Client: The target is a bacterial YolD-like family protein: MSDAIKGVRAKIRWKPTSAMHHLQKRKSRGHLPPDATLEDYEKIILKVLSDKSAQVYRYWYNRVPYVTVIAVVQNKQWLVMFNYDGIMESCFVLERPQQYLAKPGFEWIGFLREVDNEL

The starting antibody Fv is: VH: QVQLVQSGAEVKKPGASVKVSCRASGYTFTRSFISWVRQAPGQGLEWMGWIRVSDGDTDYSQKLQGRVTMTTDTSTNTVYMELRTLQSDDTAVYYCARFSLVLTSSGSYIWKWVWGQGTTVTVSS VL: DVVMTQSPLSLPVTLGQPASISCRSSQSLLFPPPHSTLNWFQQGPGQSPRRLIYKASIRDSGVPDRFSGSGSGTDFTLKISRVEAEDVGVYYCMQRSQYPLTFGGGTKVEIK

The two are predicted to dock like this:
């Protein structure tokens, strides 16, 4: 888990065409300004992954595990999700964390600063 | 087997400093962090702060900020907690504790606590 | 800081009878969601603390099933279904919702 987090923090990697699709969806939902760039979007990802108090979950979907990191950036609660190879899956504003994170497959792990000590 | 062994009891005068050691055995020292918790006589537990052994990164309780310093010595697998400008209300038992994330063989993540035996520090004039 | 308040401060119990310990937080512990980030610790006489319960209700490894935790948000309970002699000691709740980590004042369980 910690290796994937460190990997994304060092270099953000997307599946083909995924980055622009997610960027446009954030703009259409008003989570980002209409003129936001991919660089602006990726700065949010890095801020989440650098917040010592960020929340870390493991998420299972179709028997595939994902790392999920959540922090407040500019008064919005952002969720960053990537696989254990450090490839981005999603990044979006989490509006109802209690309902969303109660879904099957989410497992609370700890705060980001704590997870960096994985044994 | 993971063990944390602390230095012996200390008696100090107000205004002095104390440095308590916590020696780790039975695990990889550089892949852990050590928390410090104190307990005044007849009172509850108080979290003081922690140190990440790998890089020396620290976080201290706001109450103790400026008076506490935590350090490591990787050659002896030891963490130190120094509390300066001691007052009578610093009289307590001081515990070190390892708080670490473990991936079990079943694929579950668990948090594991291991505590030192405690070090009594008495501050009296 | 999150203030943790326990009751009772002292709990004399007859061997083999149930015991119940209450813990209240000054703020909701439903962060990080969806679980309450409440831990219970046990400290026997002259011993270091030992974790019993985390996420309000999940028993730690090696903890007997006579220990159970319940509650959510601000109100939490530790129950011992049948108190044994080895259960004597002080019990602490601790919140892990935010730093600094803070503990309750403790509940001393004694055999009467």

Where does it sit?

Consultant: Across the target's strands around Arg58 and Trp108 to Phe111, the neighbouring helices, and the tail ending at Leu119. H: and L: mark the antibody's heavy and light chains, each numbered sequentially; unprefixed residues are the target's. All structures and mutation effects here are inferred from predictions, not measured.

Client: H:Asp57 forms a salt bridge with Lys52. Is H:D57L a predicted improvement?

Consultant: No, a step backward. Leucine finds no stable partner, and L:Phe31 loses Phe111. A hydrophobic side chain probably suits this charged spot poorly.

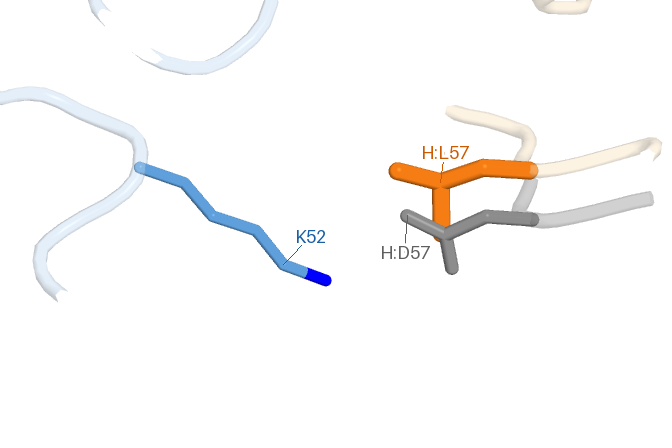
H:D57L beside Lys52, with the old side chain gray, the new one orange and target residues blue. Throughout, dashed lines are the polar contacts of just the one model drawn; the text goes by what most predictions agree on, which may be fewer bonds.

Client: H:Phe99 grazes Glu114, while L:Tyr99 hydrogen-bonds to it and packs against Phe111. Does H:F99Q/L:Y99F improve the modelled fit?

Consultant: No, it worsens. L:Phe99 keeps the packing but lacks the hydroxyl for Glu114. That may be the cost, though the glutamine could contribute.

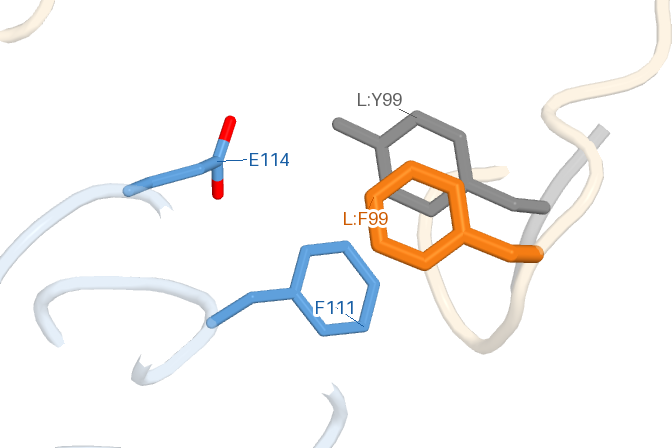
L:Y99F with Phe111 and Glu114.

Client: H:Asp59 pairs with Arg113, and L:Arg96 with Glu114. Gain, loss or no change from H:D59N/L:R96Y?

Consultant: A large predicted loss, with no reliable pose. Both charges go at once, so the salt bridges probably matter, but their shares are unknown.

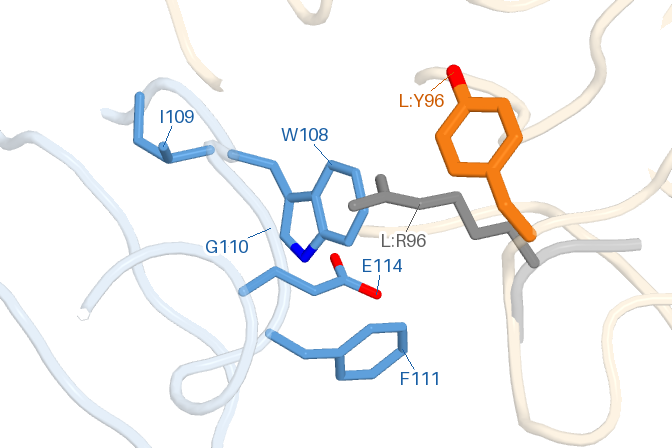
L:R96Y with Trp108, Phe111 and Glu114.

Client: L:Leu30 makes a backbone hydrogen bond to Gln98, and L:Tyr99 holds Phe111 and Glu114. Is the complex favoured by L:L30F/L:Y99T?

Consultant: Disfavoured, in the prediction. L:Phe30 packs against Gln98 in place of the bond, and threonine seems too short to reach either of tyrosine's partners.

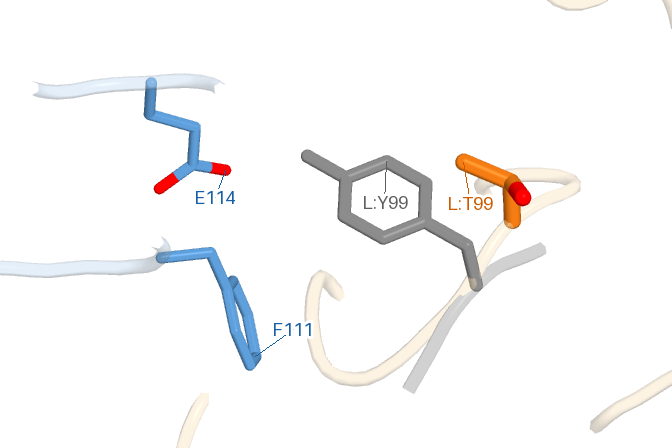
L:Y99T with Phe111 and Glu114.

Client: H:Tyr109 lies against Met1, Arg58 and Ile109 and hydrogen-bonds to Tyr84. Where does H:Y109F stand?

Consultant: Ahead in predicted binding, so it becomes the baseline. Phenylalanine gives up Met1 and Tyr84, keeps the others, and adds packing and a backbone hydrogen bond with Glu107. Losing the hydroxyl may let it settle closer to that strand.

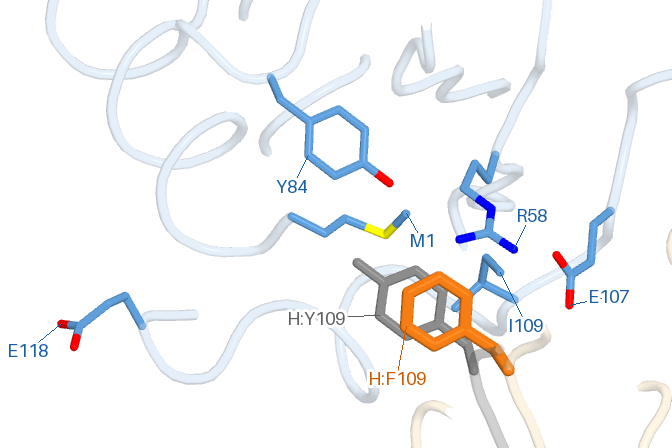
H:Y109F with Arg58, Tyr84, Glu107 and Ile109.

Client: Is H:D55Q/H:F109E/L:Y99V an improvement? It replaces that phenylalanine, the tyrosine on Phe111 and Glu114, and an aspartate with no stable contact.

Consultant: No, a long step backward, and no dependable pose is predicted. Removing two aromatic rings and putting an acid near Glu107 are both plausible causes.

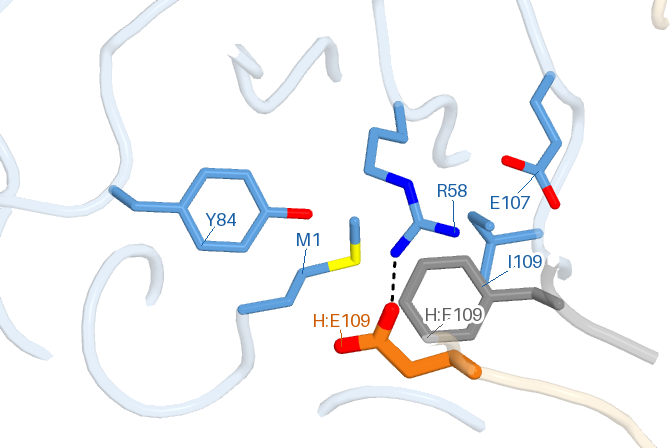
H:F109E with Arg58, Glu107 and Ile109.

Client: H:Arg31 now just brushes Asn117. Does H:R31K improve complementarity?

Consultant: No, predicted binding is about unchanged, and arginine stays. Lysine rests on Leu119, while H:Arg52 loses a bond to the Arg113 backbone. Either long cation seems tolerated.

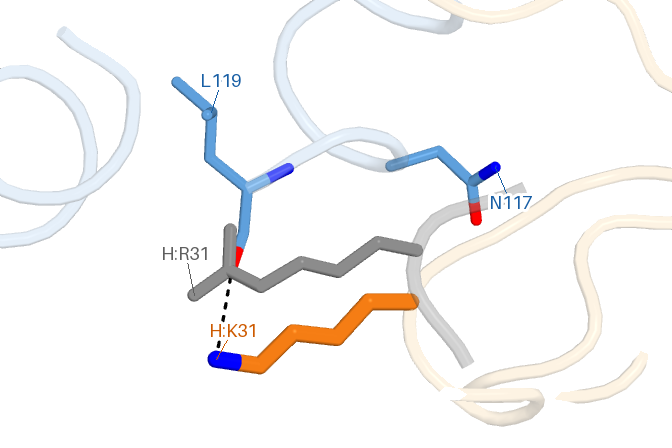
H:R31K with Asn117 and Leu119.

Client: H:Phe33 packs against Arg113 and Glu114, and L:Leu30 has its backbone bond to Gln98. Gain or loss from H:F33L/L:L30N?

Consultant: A predicted gain, and both carry forward. H:Leu33 keeps Glu114, L:Asn30 keeps the bond, and L:Tyr99 now packs against Glu114 too. The smaller leucine may ease crowding, but neither mutation can be credited alone.

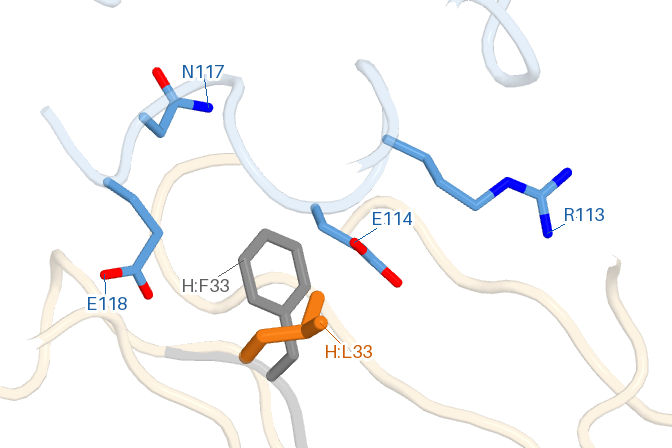
H:F33L with Arg113 and Glu114.

Client: H:Ser100 grazes Glu118, H:Leu101 packs against Ile109 and Leu119, and L:His35 against Trp108. Is the complex favoured by H:S100A/H:L101N/L:H35L?

Consultant: Strongly disfavoured, as modelled. L:Leu35 still meets Trp108, but H:Asn101 loses Ile109, H:Ala100 has no partner, and L:Pro32 leaves Phe111. Weaker hydrophobic packing is a likely contributor.

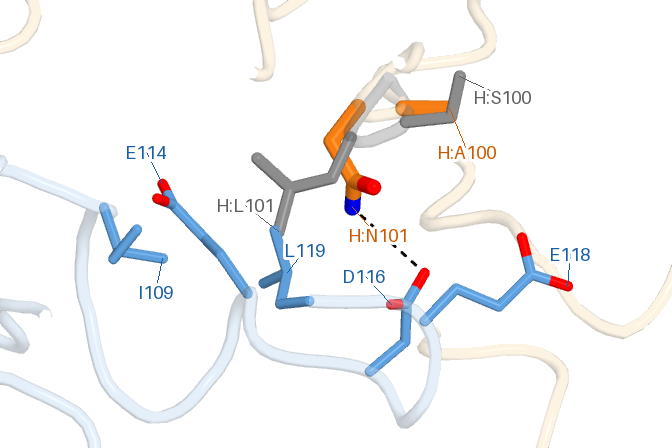
H:S100A/H:L101N with Ile109, Glu118 and Leu119.

Client: H:Arg31 skims Asn117 and Glu118, and H:Ser100 skims Glu118. Where does H:R31N/H:S100K stand?

Consultant: Level with the baseline in the prediction, so it is not kept. Both new residues remain at the fringe, and the lysine forms no salt bridge.

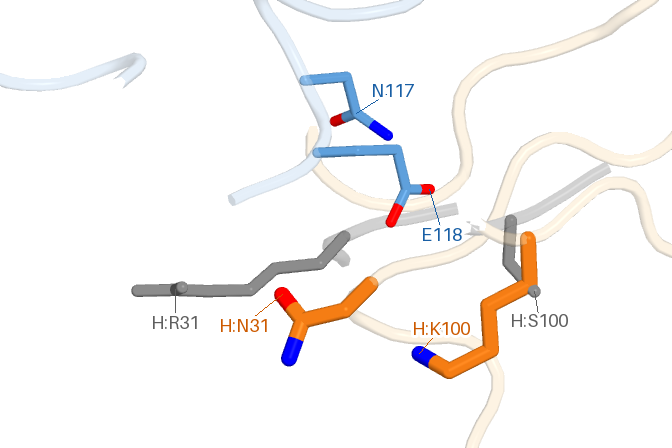
H:R31N/H:S100K with Asn117 and Glu118.

Client: H:Asp55 lightly touches Asn117. Is H:D55N an improvement?

Consultant: No, it is predicted to be on par, and the baseline stands. Asparagine's own contact stays slight. H:Arg52 gains a salt bridge to Glu118 and bonds to the Glu114 and Asp116 backbones, while H:Asp57 loses Lys52. These shifts may cancel.

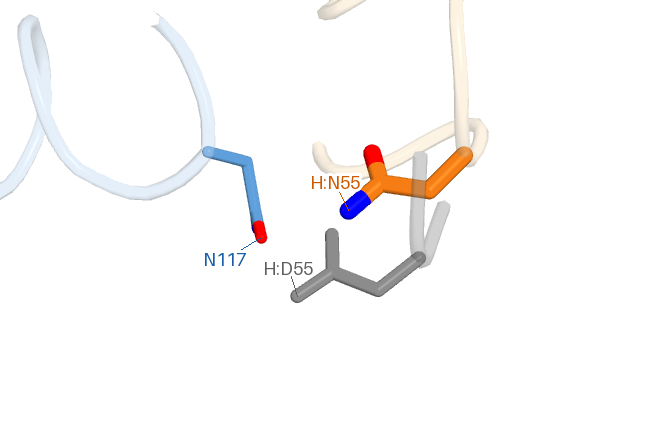
H:D55N with Asn117.

Client: L:Pro34 sits against Leu101 and Ala102. Does L:P34H improve the fit?

Consultant: No, predicted binding worsens sharply. Histidine keeps only Ala102, and L:Pro32 loses Gln55, Trp108 and Phe111. Proline's rigid ring probably shapes the loop for its neighbours.

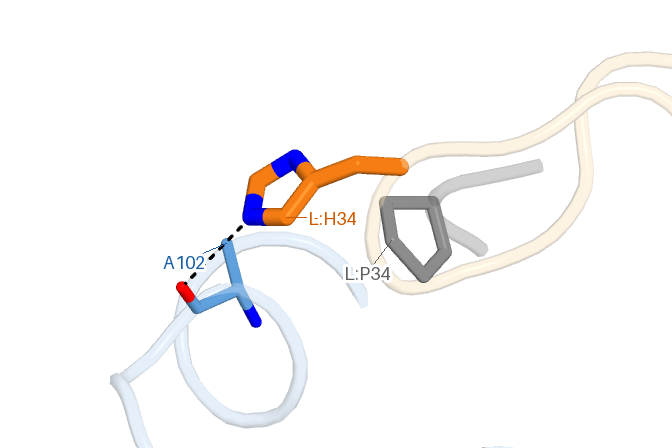
L:P34H with Ala102, the old binder overlaid on the new pose.

Client: H:Arg31, H:Asp55 and H:Ser100 only skim Asn117 or Glu118. Gain, loss or no change from H:R31N/H:D55N/H:S100K?

Consultant: A predicted gain and a new baseline, though its parts changed little separately. H:Asn31 bonds to the Asn117 backbone and H:Lys100 forms a salt bridge with Glu118. H:Arg52 again engages the Glu114 and Asp116 backbones, and the Lys52 bridge goes, so that bridge is dispensable here. Removing H:Asp55's charge may help draw the acidic tail toward the new side chains.

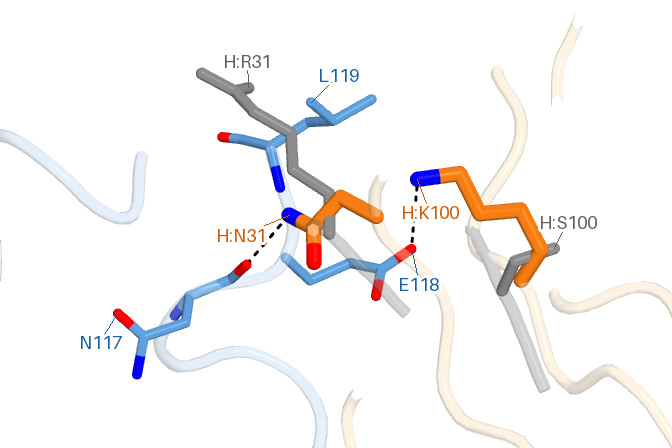
H:R31N/H:S100K with Asn117, Glu118 and Leu119.

Client: H:Asn31 has that bond, H:Ser108 brushes Arg58 and Glu107, and L:Tyr99 touches Phe111, Arg113 and Glu114. Is the complex favoured by H:N31R/H:S108N/L:Y99D?

Consultant: Heavily disfavoured, by prediction. L:Asp99 gains a salt bridge to Arg113 and a bond to Ser53, but loses Phe111 and Glu114. H:Arg31 lacks the Asn117 bond, and H:Arg52 loses much of its grip. The new charge pair apparently cannot repay all that.

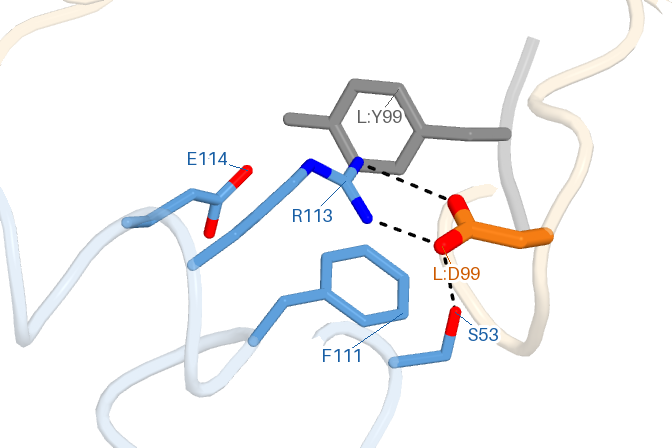
L:Y99D with Ser53, Phe111, Arg113 and Glu114.

Client: H:Leu101 contacts Ile109 and Glu118, and L:Phe31 contacts Gln55 and Phe111. L:Pro33 meets Pro97, Gln98 and Leu101, with a backbone bond to Tyr57. Where does H:L101D/L:F31L/L:P33V stand?

Consultant: Far behind in predicted binding, with a shifted pose. H:Asp101 holds nothing, perhaps repelled by Glu118. L:Leu31 trades Phe111 for Trp108, and L:Val33 loses Pro97, Gln98 and the bond. Any of the three could be responsible.

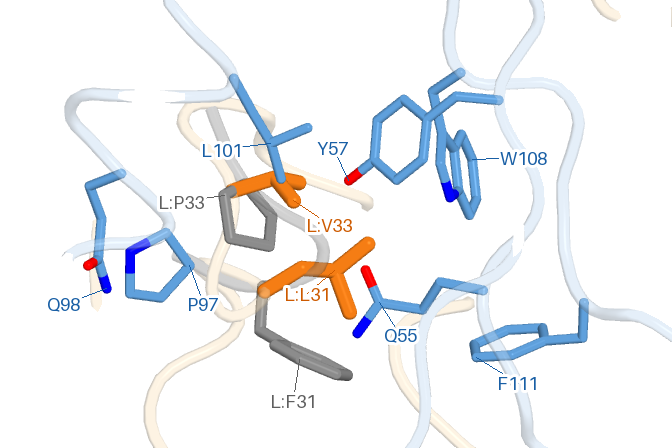
L:F31L/L:P33V with Tyr57, Pro97, Trp108 and Phe111.

Client: H:Lys100 has its salt bridge with Glu118. Is H:K100G an improvement?

Consultant: No, a large predicted step backward. Glycine makes no stable contact, and H:Arg52 and H:Leu101 lose contacts with Glu118 too. Lysine seems to pin the tail in this baseline, although glycine may also loosen the loop.

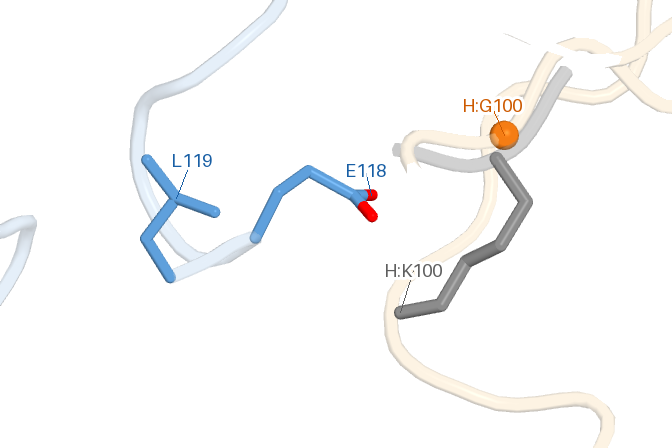
H:K100G with Glu118 and Leu119.

Client: Which design is best overall?

Consultant: The one carrying H:R31N/H:F33L/H:D55N/H:S100K/H:Y109F/L:L30N, predicted to bind far better than the start, with a confidently modelled interface: VH: QVQLVQSGAEVKKPGASVKVSCRASGYTFTNSLISWVRQAPGQGLEWMGWIRVSNGDTDYSQKLQGRVTMTTDTSTNTVYMELRTLQSDDTAVYYCARFKLVLTSSGSFIWKWVWGQGTTVTVSS VL: DVVMTQSPLSLPVTLGQPASISCRSSQSLNFPPPHSTLNWFQQGPGQSPRRLIYKASIRDSGVPDRFSGSGSGTDFTLKISRVEAEDVGVYYCMQRSQYPLTFGGGTKVEIK

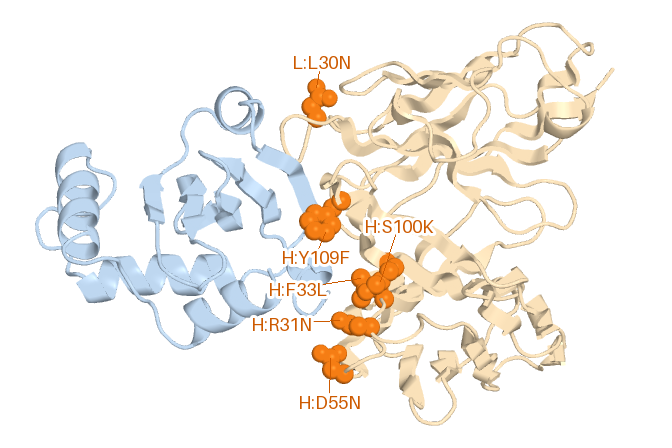
The final complex, target pale blue and binder pale orange, with changed side chains as orange spheres.

Client: What does this target want from a binder?

Consultant: The predictions favour hydrophobic packing on its strands, with matched charges alongside. Around Ile109, that means H:Leu101, H:Trp111 and phenylalanine rather than tyrosine at H:109. L:Phe31 and the prolines from L:32 to L:34 cover Trp108, Phe111 and the helix at Leu101, while L:Tyr99 offers a ring to Phe111 and a hydroxyl to Glu114.

H:Asp59 answers Arg113, and L:Arg96 answers Glu114. The acidic tail suits H:Arg52 and H:Lys100, with the lysine helping when accompanied by asparagines at H:31 and H:55.

The predictions argue against histidine at L:34, glycine at H:100 and leucine at H:57. They also disfavour polar residues at H:101, an acid at H:109, replacing L:Tyr99, and removing the charges facing Arg113 and Glu114, though those lessons come from combined mutations and are less certain.